A lone phenylalanine is the only aromatic residue in a long helical site on the target, a methyl-accepting chemotaxis protein from Vibrio. All structures and outcomes here come from a structure prediction model, not from measurement, so real binding may differ.

Target sequence, possibly a single domain: IARLESDVQNISSSLEVIQDIAEQTNLLALNAAIEAARAGDQGRGFAVVADEVRKLASRTQDSTGDIHKMIEQLKSGSDAAVRAMVSSQARGEATVEEARAASVALQDIQAAIANIMDMNTLIATATEEQSQVGQEISQRVEVISQQSS

Starting binder: SKKLKKKLKKLKKALAELYEFFGFDPDGKPFKGGKLPPKVIKKNKKRAKAGMTPQEIVDLFPEDNEEAASKKIEAFEEAWDEVIEELREILS

In silico complex, binder last:
């Protein structure tokens, strides 16, 4: 962005030089016309050449105007591009924040799974103990049943 | 941009040659009210020593010198066109 703005500024500076040259060409034409008029009939050849310079000056002014318009259009497009880049940057930052939040959520899920695994281990241990107690109760019931008999 | 600067230098030189050909100050001012380039001062001194009036200096621009003036104008025009073409390429 800064490099693009620098390039646009350099082109604008060059246009200023070109505009100055066009103005100097126009002044040359005016000065030549004045000197031709001062010479009267004896300046006829000079007057022909002065008219050629006048026509050249007119074309340089027209060309400079056309280039100026092109530069204004480029500046407008560049400003629009900068605004689009700022908007894209903001969306990118929002996307990064969303990814960070998702990462934290996944970490929380991993922790919950680890807790579930620990609980399952405790349940398995308790189930084993219940099985052994149940087997002992069955054995005692069997003994009681045999004593009745 | 280096290309453009070279073409601008050529254009400035062509403009200065036009001013010198017509005997005017490169800054676009009449010889009155400003410093004349040293070359122009030396030329005018030689012309004055030869007894030439300002009218006679203008009269030394006959039809056969018209071709030389047209060549200088054409050189400027070519240099101008090169600068404009380079600008249009950069801007496109």
């Amino acid at each position: 962005i800064a490099r693009l703005e620098s390039d646009v500024q350099n082109i604008s500076s060059s246009l200023e030089v070109i505009q100055d040259i066009a103005e100097q060409t126009n002044l040359l034409a005016l000065n030549a016309a004045i000197e031709a008029a001062r010479a009267g009939d004896q300046g006829r050849g000079f007057a022909v050449v002065a008219d050629e310079v006048r026509k050249l000056a007119s074309r340089t002014q027209d060309s400079t105007g056309d280039i100026h318009k092109m530069i204004e259009q480029l500046k407008s497009g560049s400003d629009a591009a900068v605004r689009a880049m700022v908007s894209s940057q903001a969306r990118g930052e929002a996307t990064v924040e969303e990814a960070r939040a998702a990462s934290v959520a996944l970490q929380d899920i991993q922790a919950a799974i680890a807790n579930i695994m620990d609980m399952n281990t405790l349940i398995a241990t308790a189930t084993e103990e219940q099985s052994q107690v149940g087997q002992e109760i069955s054995q005692r019931v069997e003994v009681i049943s045999q004593q009745s008999s | 941009s280096k290309k453009l600067k070279k073409k601008l230098k050529k254009l400035k030189k062509a403009l200065a040659e036009l001013y010198e050909f017509f005997g005017f100050d490169p800054d676009g001012k009449p010889f009155k009210g400003g410093k004349l380039p040293p070359k122009v001062i030396k030329k005018n001194k030689k012309r004055a020593k030869a007894g030439m009036t300002p009218q006679e200096i203008v009269d030394l621009f006959p039809e056969d010198n018209e071709e030389a003036a047209s060549k200088k104008i054409e050189a400027f025009e070519e240099a101008w066109d090169e600068v404009i073409e380079e600008l249009r390429e950069i801007l496109s």

The binder lays its first and third helices along the site. Each variant swaps binder residues in the running best and is compared with it.

## Variant 1: L8I/Q55E

L8, in the first helix, rests on target S14 and I18; Q55, in the third, rests on target A39. Predicted binding is improved, and both swaps carry forward. I8 keeps the same partners, while E55 only grazes target Q42. Binder F24 and I57 now reach the target's phenylalanine, F46, which may explain the gain.

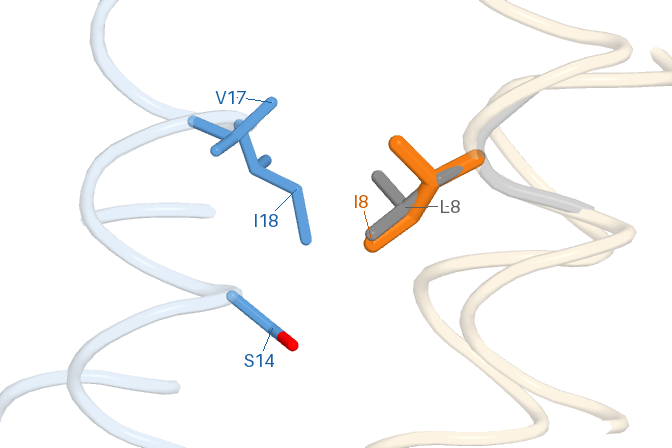
L8I beside target S14, V17 and I18, with the old side chain gray, the new one orange and target residues blue. Dashes in these pictures mark polar contacts in a single prediction; the text follows the consensus of the predictions, so the two can differ.

## Variant 2: Y19H/F61A

Y19 lies against target Q24 and L28 and hydrogen-bonds to the Q24 backbone. F61 covers target F46 and V49. Computed binding goes down. H19 loses the hydrogen bond and L28, and A61 makes no lasting contact, so the smaller side chains probably bury less hydrophobic surface.

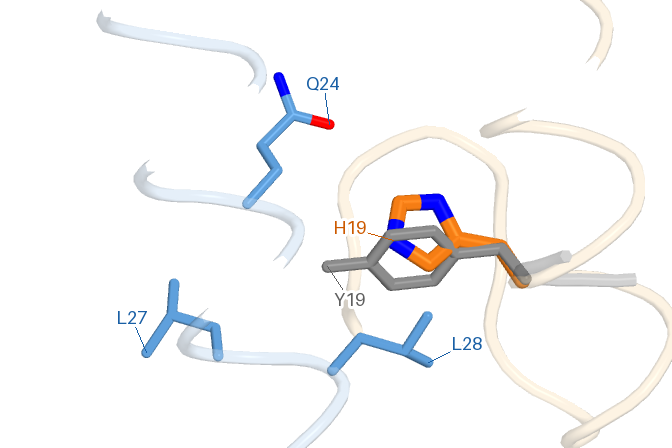
Y19H with target Q24, L27 and L28.

## Variant 3: L4I/K12I

In the first helix, L4 brushes target S14, and K12 brushes target V17 and I21. The calculation disfavors this pair. I12 settles on target I21, but I4 loses touch and a salt bridge from binder D81 to target R59 disappears, perhaps outweighing the gain.

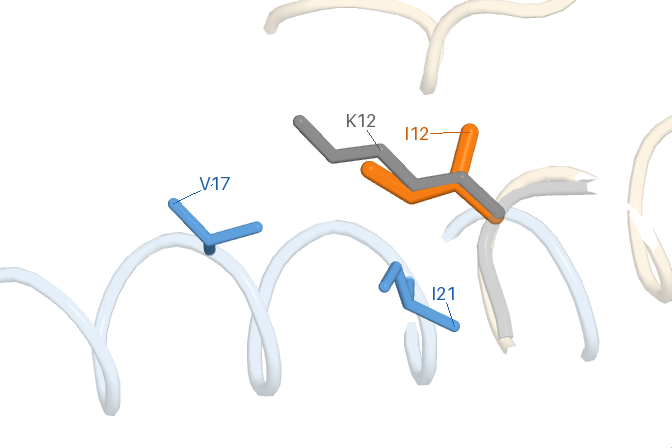
K12I near target V17 and I21.

## Variant 4: L18I/V58A/F61L/D81R

L18 contacts target L28, V58 target Q42, and F61 target F46 and V49, while D81 pairs with target R59. The variant is predicted to bind much worse. The model cannot place it reliably. Arginine facing arginine is a plausible liability, as is trimming two hydrophobic side chains.

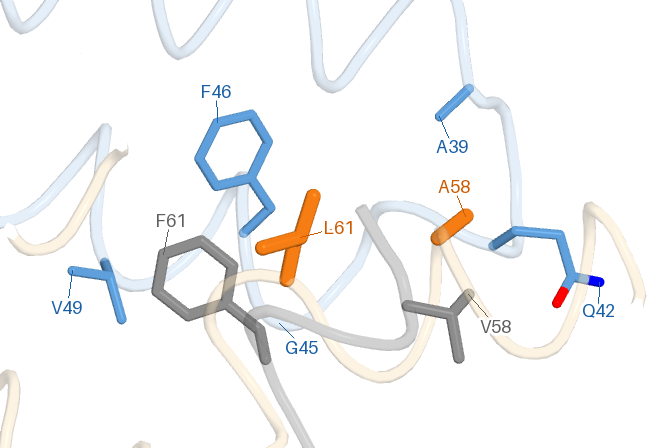
F61L and V58A with target A39, Q42, G45, F46 and V49.

## Variant 5: L15Y/A50P/F76Y/I84G

Binder L15 sits on target I21 and Q24, F76 among target I21, T25, L56 and T60, and I84 on target S63. A50, in the second helix, has no regular partner. Predicted binding is sharply reduced, leaving the pose uncertain. Proline and glycine can destabilize helices, and the tyrosines may crowd the interface.

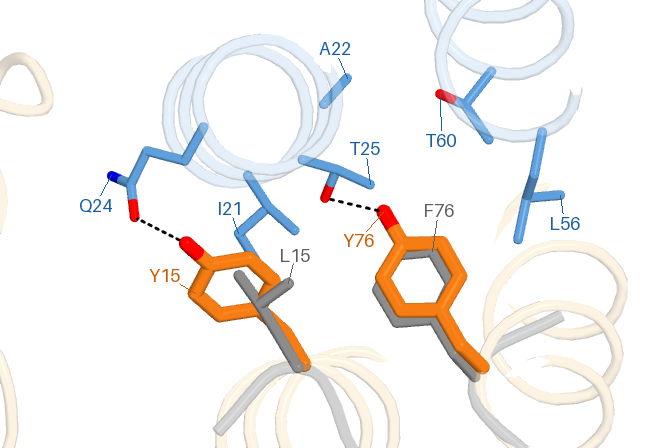
F76Y and L15Y among target I21, A22, Q24, T25, L56 and T60.

## Variant 6: Y19I/L91K

Y19 meets target Q24 and L28, and L91, near the binder's end, nestles against target I11, M70 and I71. Computed binding goes far down, and no dependable pose emerges. Lysine would put a charge in a hydrophobic patch, while isoleucine cannot make the tyrosine's hydrogen bond; either could contribute.

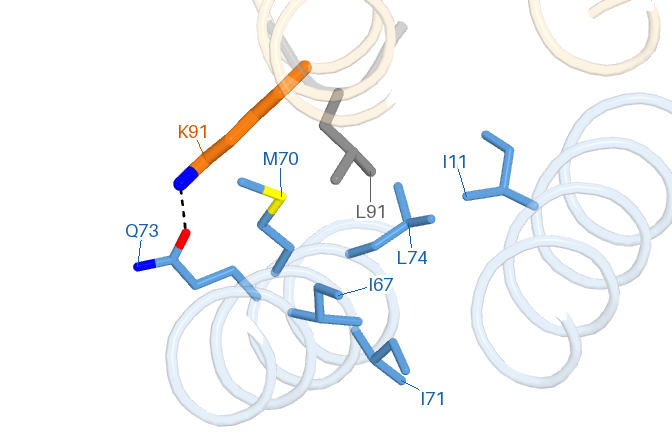
L91K with target I11, I67, M70, I71, Q73 and L74.

## Variant 7: L11S/I73A

L11 leans on target I21, and I73, in the third helix, on target V53. This variant is predicted to bind worse. S11 only skims target I21, and A73 skims target L56. Binder K12 and W80 pick up I21, but apparently cannot make up for the lost bulk.

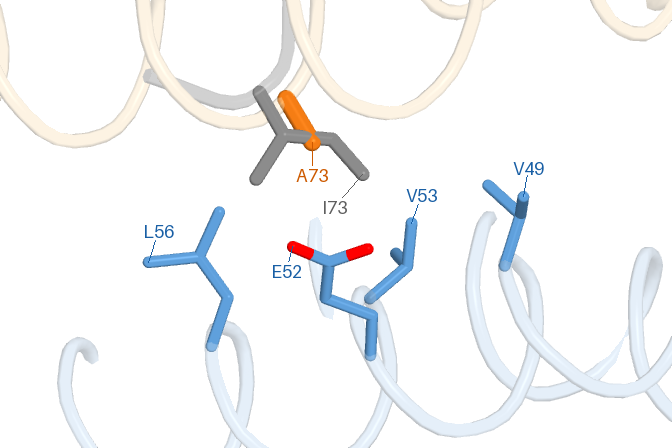
I73A facing target V49, E52, V53 and L56.

## Variant 8: L18W/Y19I

These first-helix neighbors both touch target L28, and Y19 also bonds to the target backbone. The calculation strongly disfavors the pair and gives no trustworthy pose. Tryptophan may be too large here, though Y19I also featured in the steep drop of variant 6.

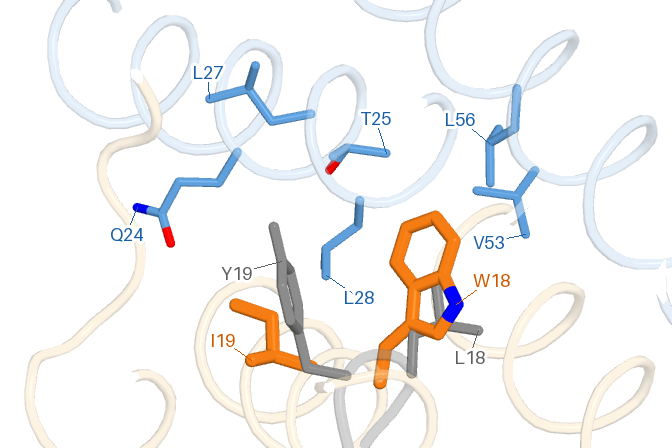
Y19I and L18W with target Q24, T25, L27, L28, V53 and L56.

## Variant 9: M52Y/E77D

M52, in a loop, grazes target E35. E77 lies on target L56 and R59, forming a salt bridge with the latter. Predicted binding is essentially unchanged, and the running best stays. Y52 finds no stable partner. D77 keeps L56 and the salt bridge, suggesting that charge matters more than length here.

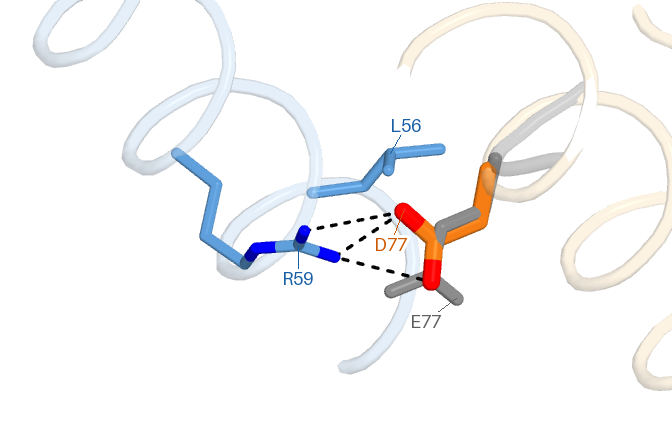
E77D next to target L56 and R59.

## Variant 10: Y19F/G51F

Y19 offers its hydroxyl to the backbone of target Q24, and loop residue G51 lightly touches target E35 and R38. Computed binding goes down. F19 still contacts Q24 and L28 but lacks the hydrogen bond, F51 engages nothing, and binder F24 loses target A32 and F46. The cost could lie in the missing hydroxyl or in reduced loop flexibility.

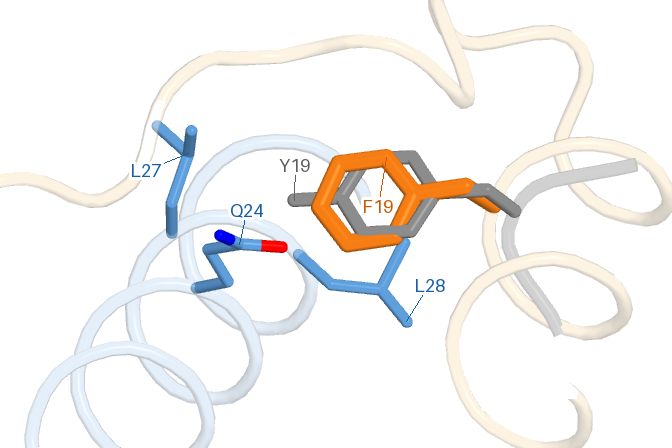
Y19F alongside target Q24, L27 and L28.

## Variant 11: P30K/P62A/A69G/I90L

Loop residue P30 brushes target Q24. In the third helix, P62 has no regular partner, A69 touches target V49, and I90 touches target I11. The calculation favors this set, which becomes the running best. K30 loses contact, G69 loosens, L90 keeps I11, and A62 gains target R44. Binder F21 now covers target F46 as F24 and I57 leave it. Removing a helical proline may allow this repacking, but no swap is tested alone.

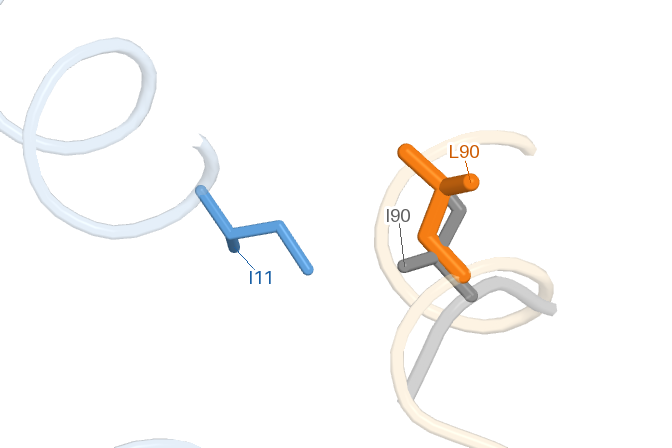
I90L against target I11.

## Variant 12: F31D/W80M

Loop residue F31 rests on target E35, and W80 spans target I18, T60 and S63. Predicted binding is reduced. M80 keeps I18 and T60, whereas D31 loses contact. Placing an acid near the target's glutamate is a likely cost, although methionine may share the blame.

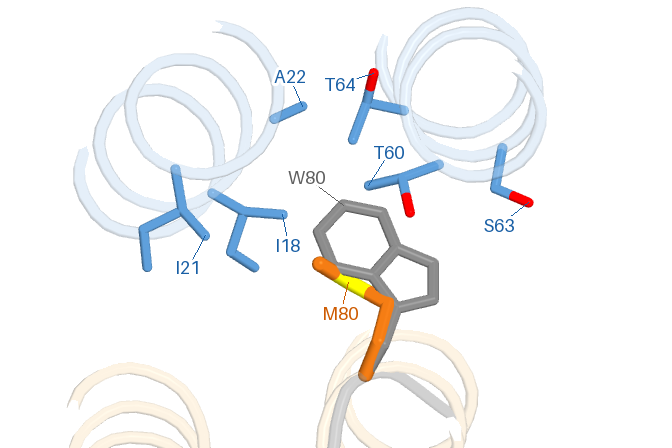
W80M amid target I18, I21, A22, T60, S63 and T64.

## Variant 13: F21M/V58I/F61P/A62G

F21 covers target F46 and V49, V58 grazes target D41 and R44, F61 meets target Q42, and A62 meets R44. The variant is predicted to bind worse. Its pose shifts: I58 takes F46, M21 and P61 touch V49, and G62 loses contact. Binder D59 also loses its salt bridge to target R44. Adjacent proline and glycine may distort the third helix.

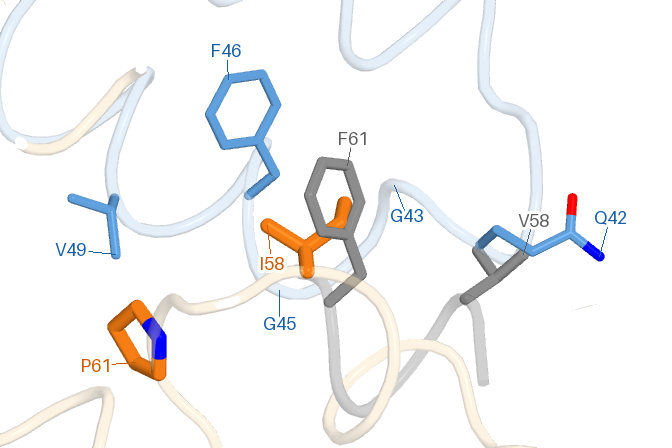
V58I and F61P, with the old binder laid onto the new pose, near target Q42, G43, G45, F46 and V49.

## Variant 14: L4A/F24W

L4 now rests on target S14, and loop residue F24 fits against target L28, N31, A32 and E35. Computed binding goes down steeply. A4 loses contact, and W24 retains only L28 and N31. The larger ring probably fits less well, though the shortened side chain at position 4 may also matter.

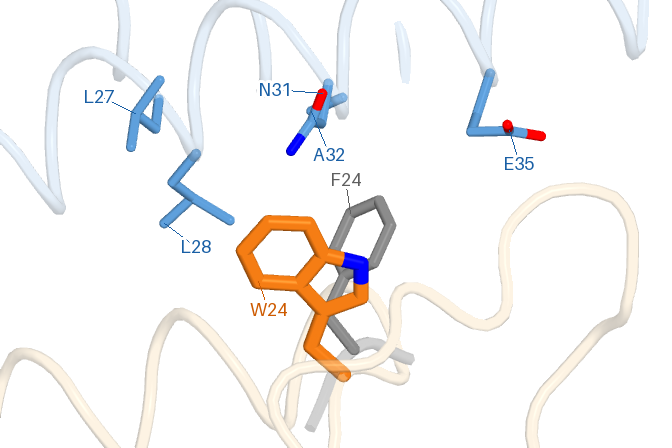
F24W with target L27, L28, N31, A32 and E35.

## Variant 15: P38K/V58E/N65I/W80L

P38, in the second helix, has no regular partner, and V58 skims target D41 and R44. N65 lies on target G45 and F46, and W80 on target I18, T60 and S63. Predicted binding is improved, and all four swaps are kept. K38 stays clear of the target, L80 holds only T60, and E58 approaches the like-charged D41, none of which explains the gain. I65 keeps G45 and F46, where its hydrophobic side chain plausibly suits better than an amide.

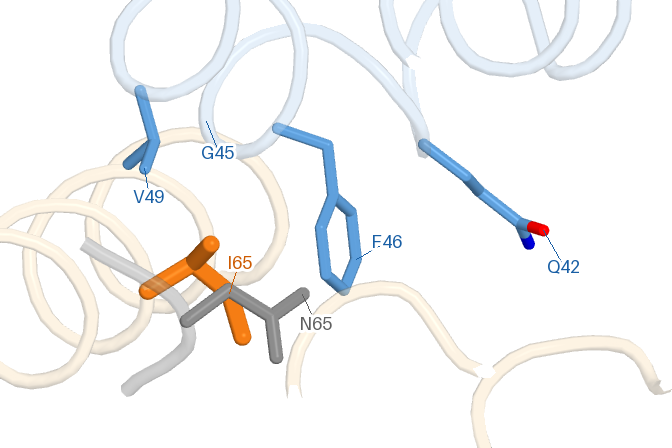
N65I beside target Q42, G45, F46 and V49.

## Variant 16: A16L/F61E

A16, in the first helix, makes no lasting contact, and F61 by now only brushes target Q42 and F46. This pair is favored by the calculation and carries forward. L16 stays off the target and E61 grazes Q42, so the contacts leave the gain unexplained. Position 61 may no longer need a ring now that binder F21 and I65 cover F46.

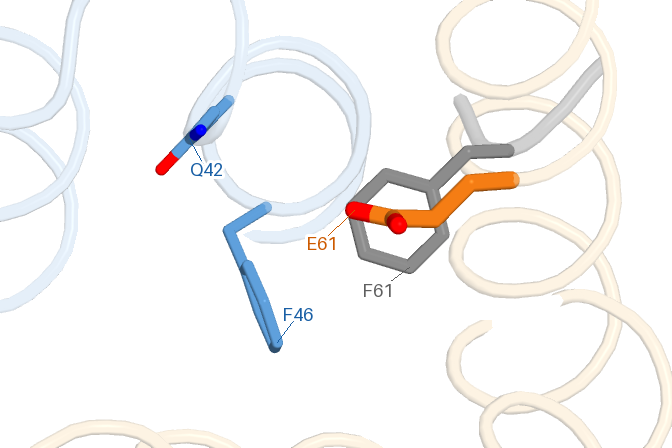
F61E near target Q42 and F46.

## Variant 17: Y19I/I65N/L80W/L90V

Y19 now touches only target L28, I65 touches target G45 and F46, L80 target T60, and L90 target I11. Computed binding goes down. I19 and V90 keep their partners and W80 regains target I18 and S63, but N65 loses G45. The result fits a hydrophobic preference at position 65 without proving it.

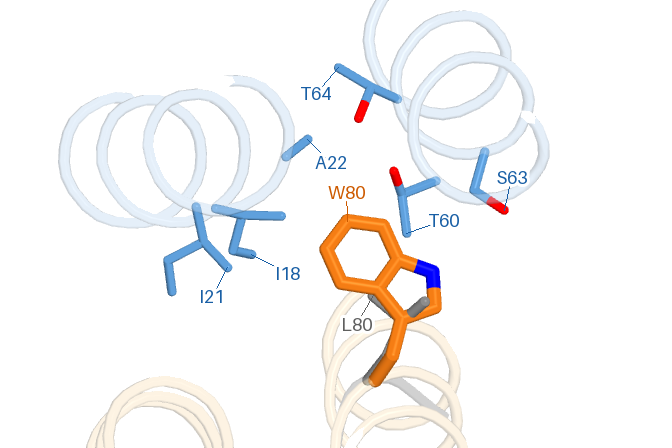
L80W with target I18, I21, A22, T60, S63 and T64.

## What the target wants

The best design is variant 16, which has a confidently modelled interface and is predicted to bind far better than the start.

Final binder: SKKLKKKIKKLKKALLELYEFFGFDPDGKKFKGGKLPKKVIKKNKKRAKAGMTPEEIEDLEAEDIEEAGSKKIEAFEEALDEVIEELRELLS

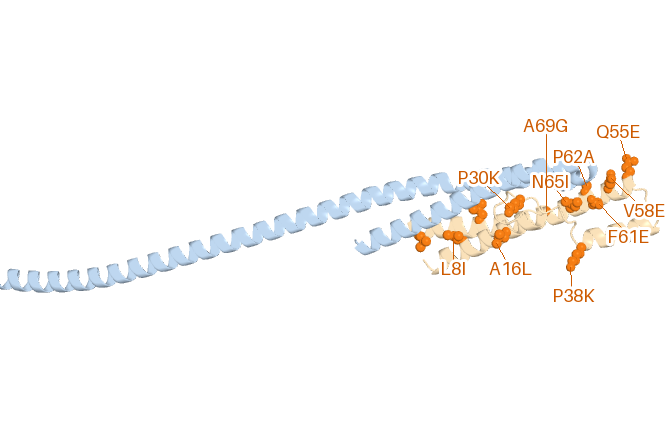
The whole final complex, with the target pale blue, the binder pale orange and side chains that differ from the start as orange spheres.

The predictions favor a long hydrophobic face. Binder F21, F22 and I65 surround target F46, while Y19 and F24 join F22 on target L28. Further along, binder L11 and F76 cover target I21, I73 covers V53, and I8 and V83 cover I18. Aliphatic side chains at binder positions 84, 87, 90 and 91 complete the face against target I11, I67, M70 and I71. Acids at binder positions 59 and 77 complement target R44 and R59, while position 61 can be polar once F46 is otherwise covered.

Because swaps always come in groups, the cautions are inferences. The predictions favor keeping Y19, since every variant replacing it fares worse, even after its neighbors change. They argue against tryptophan at 18 or 24, small residues at 11 and 73, an acid at 31, positive charge at 81 or 91, and new prolines within helices.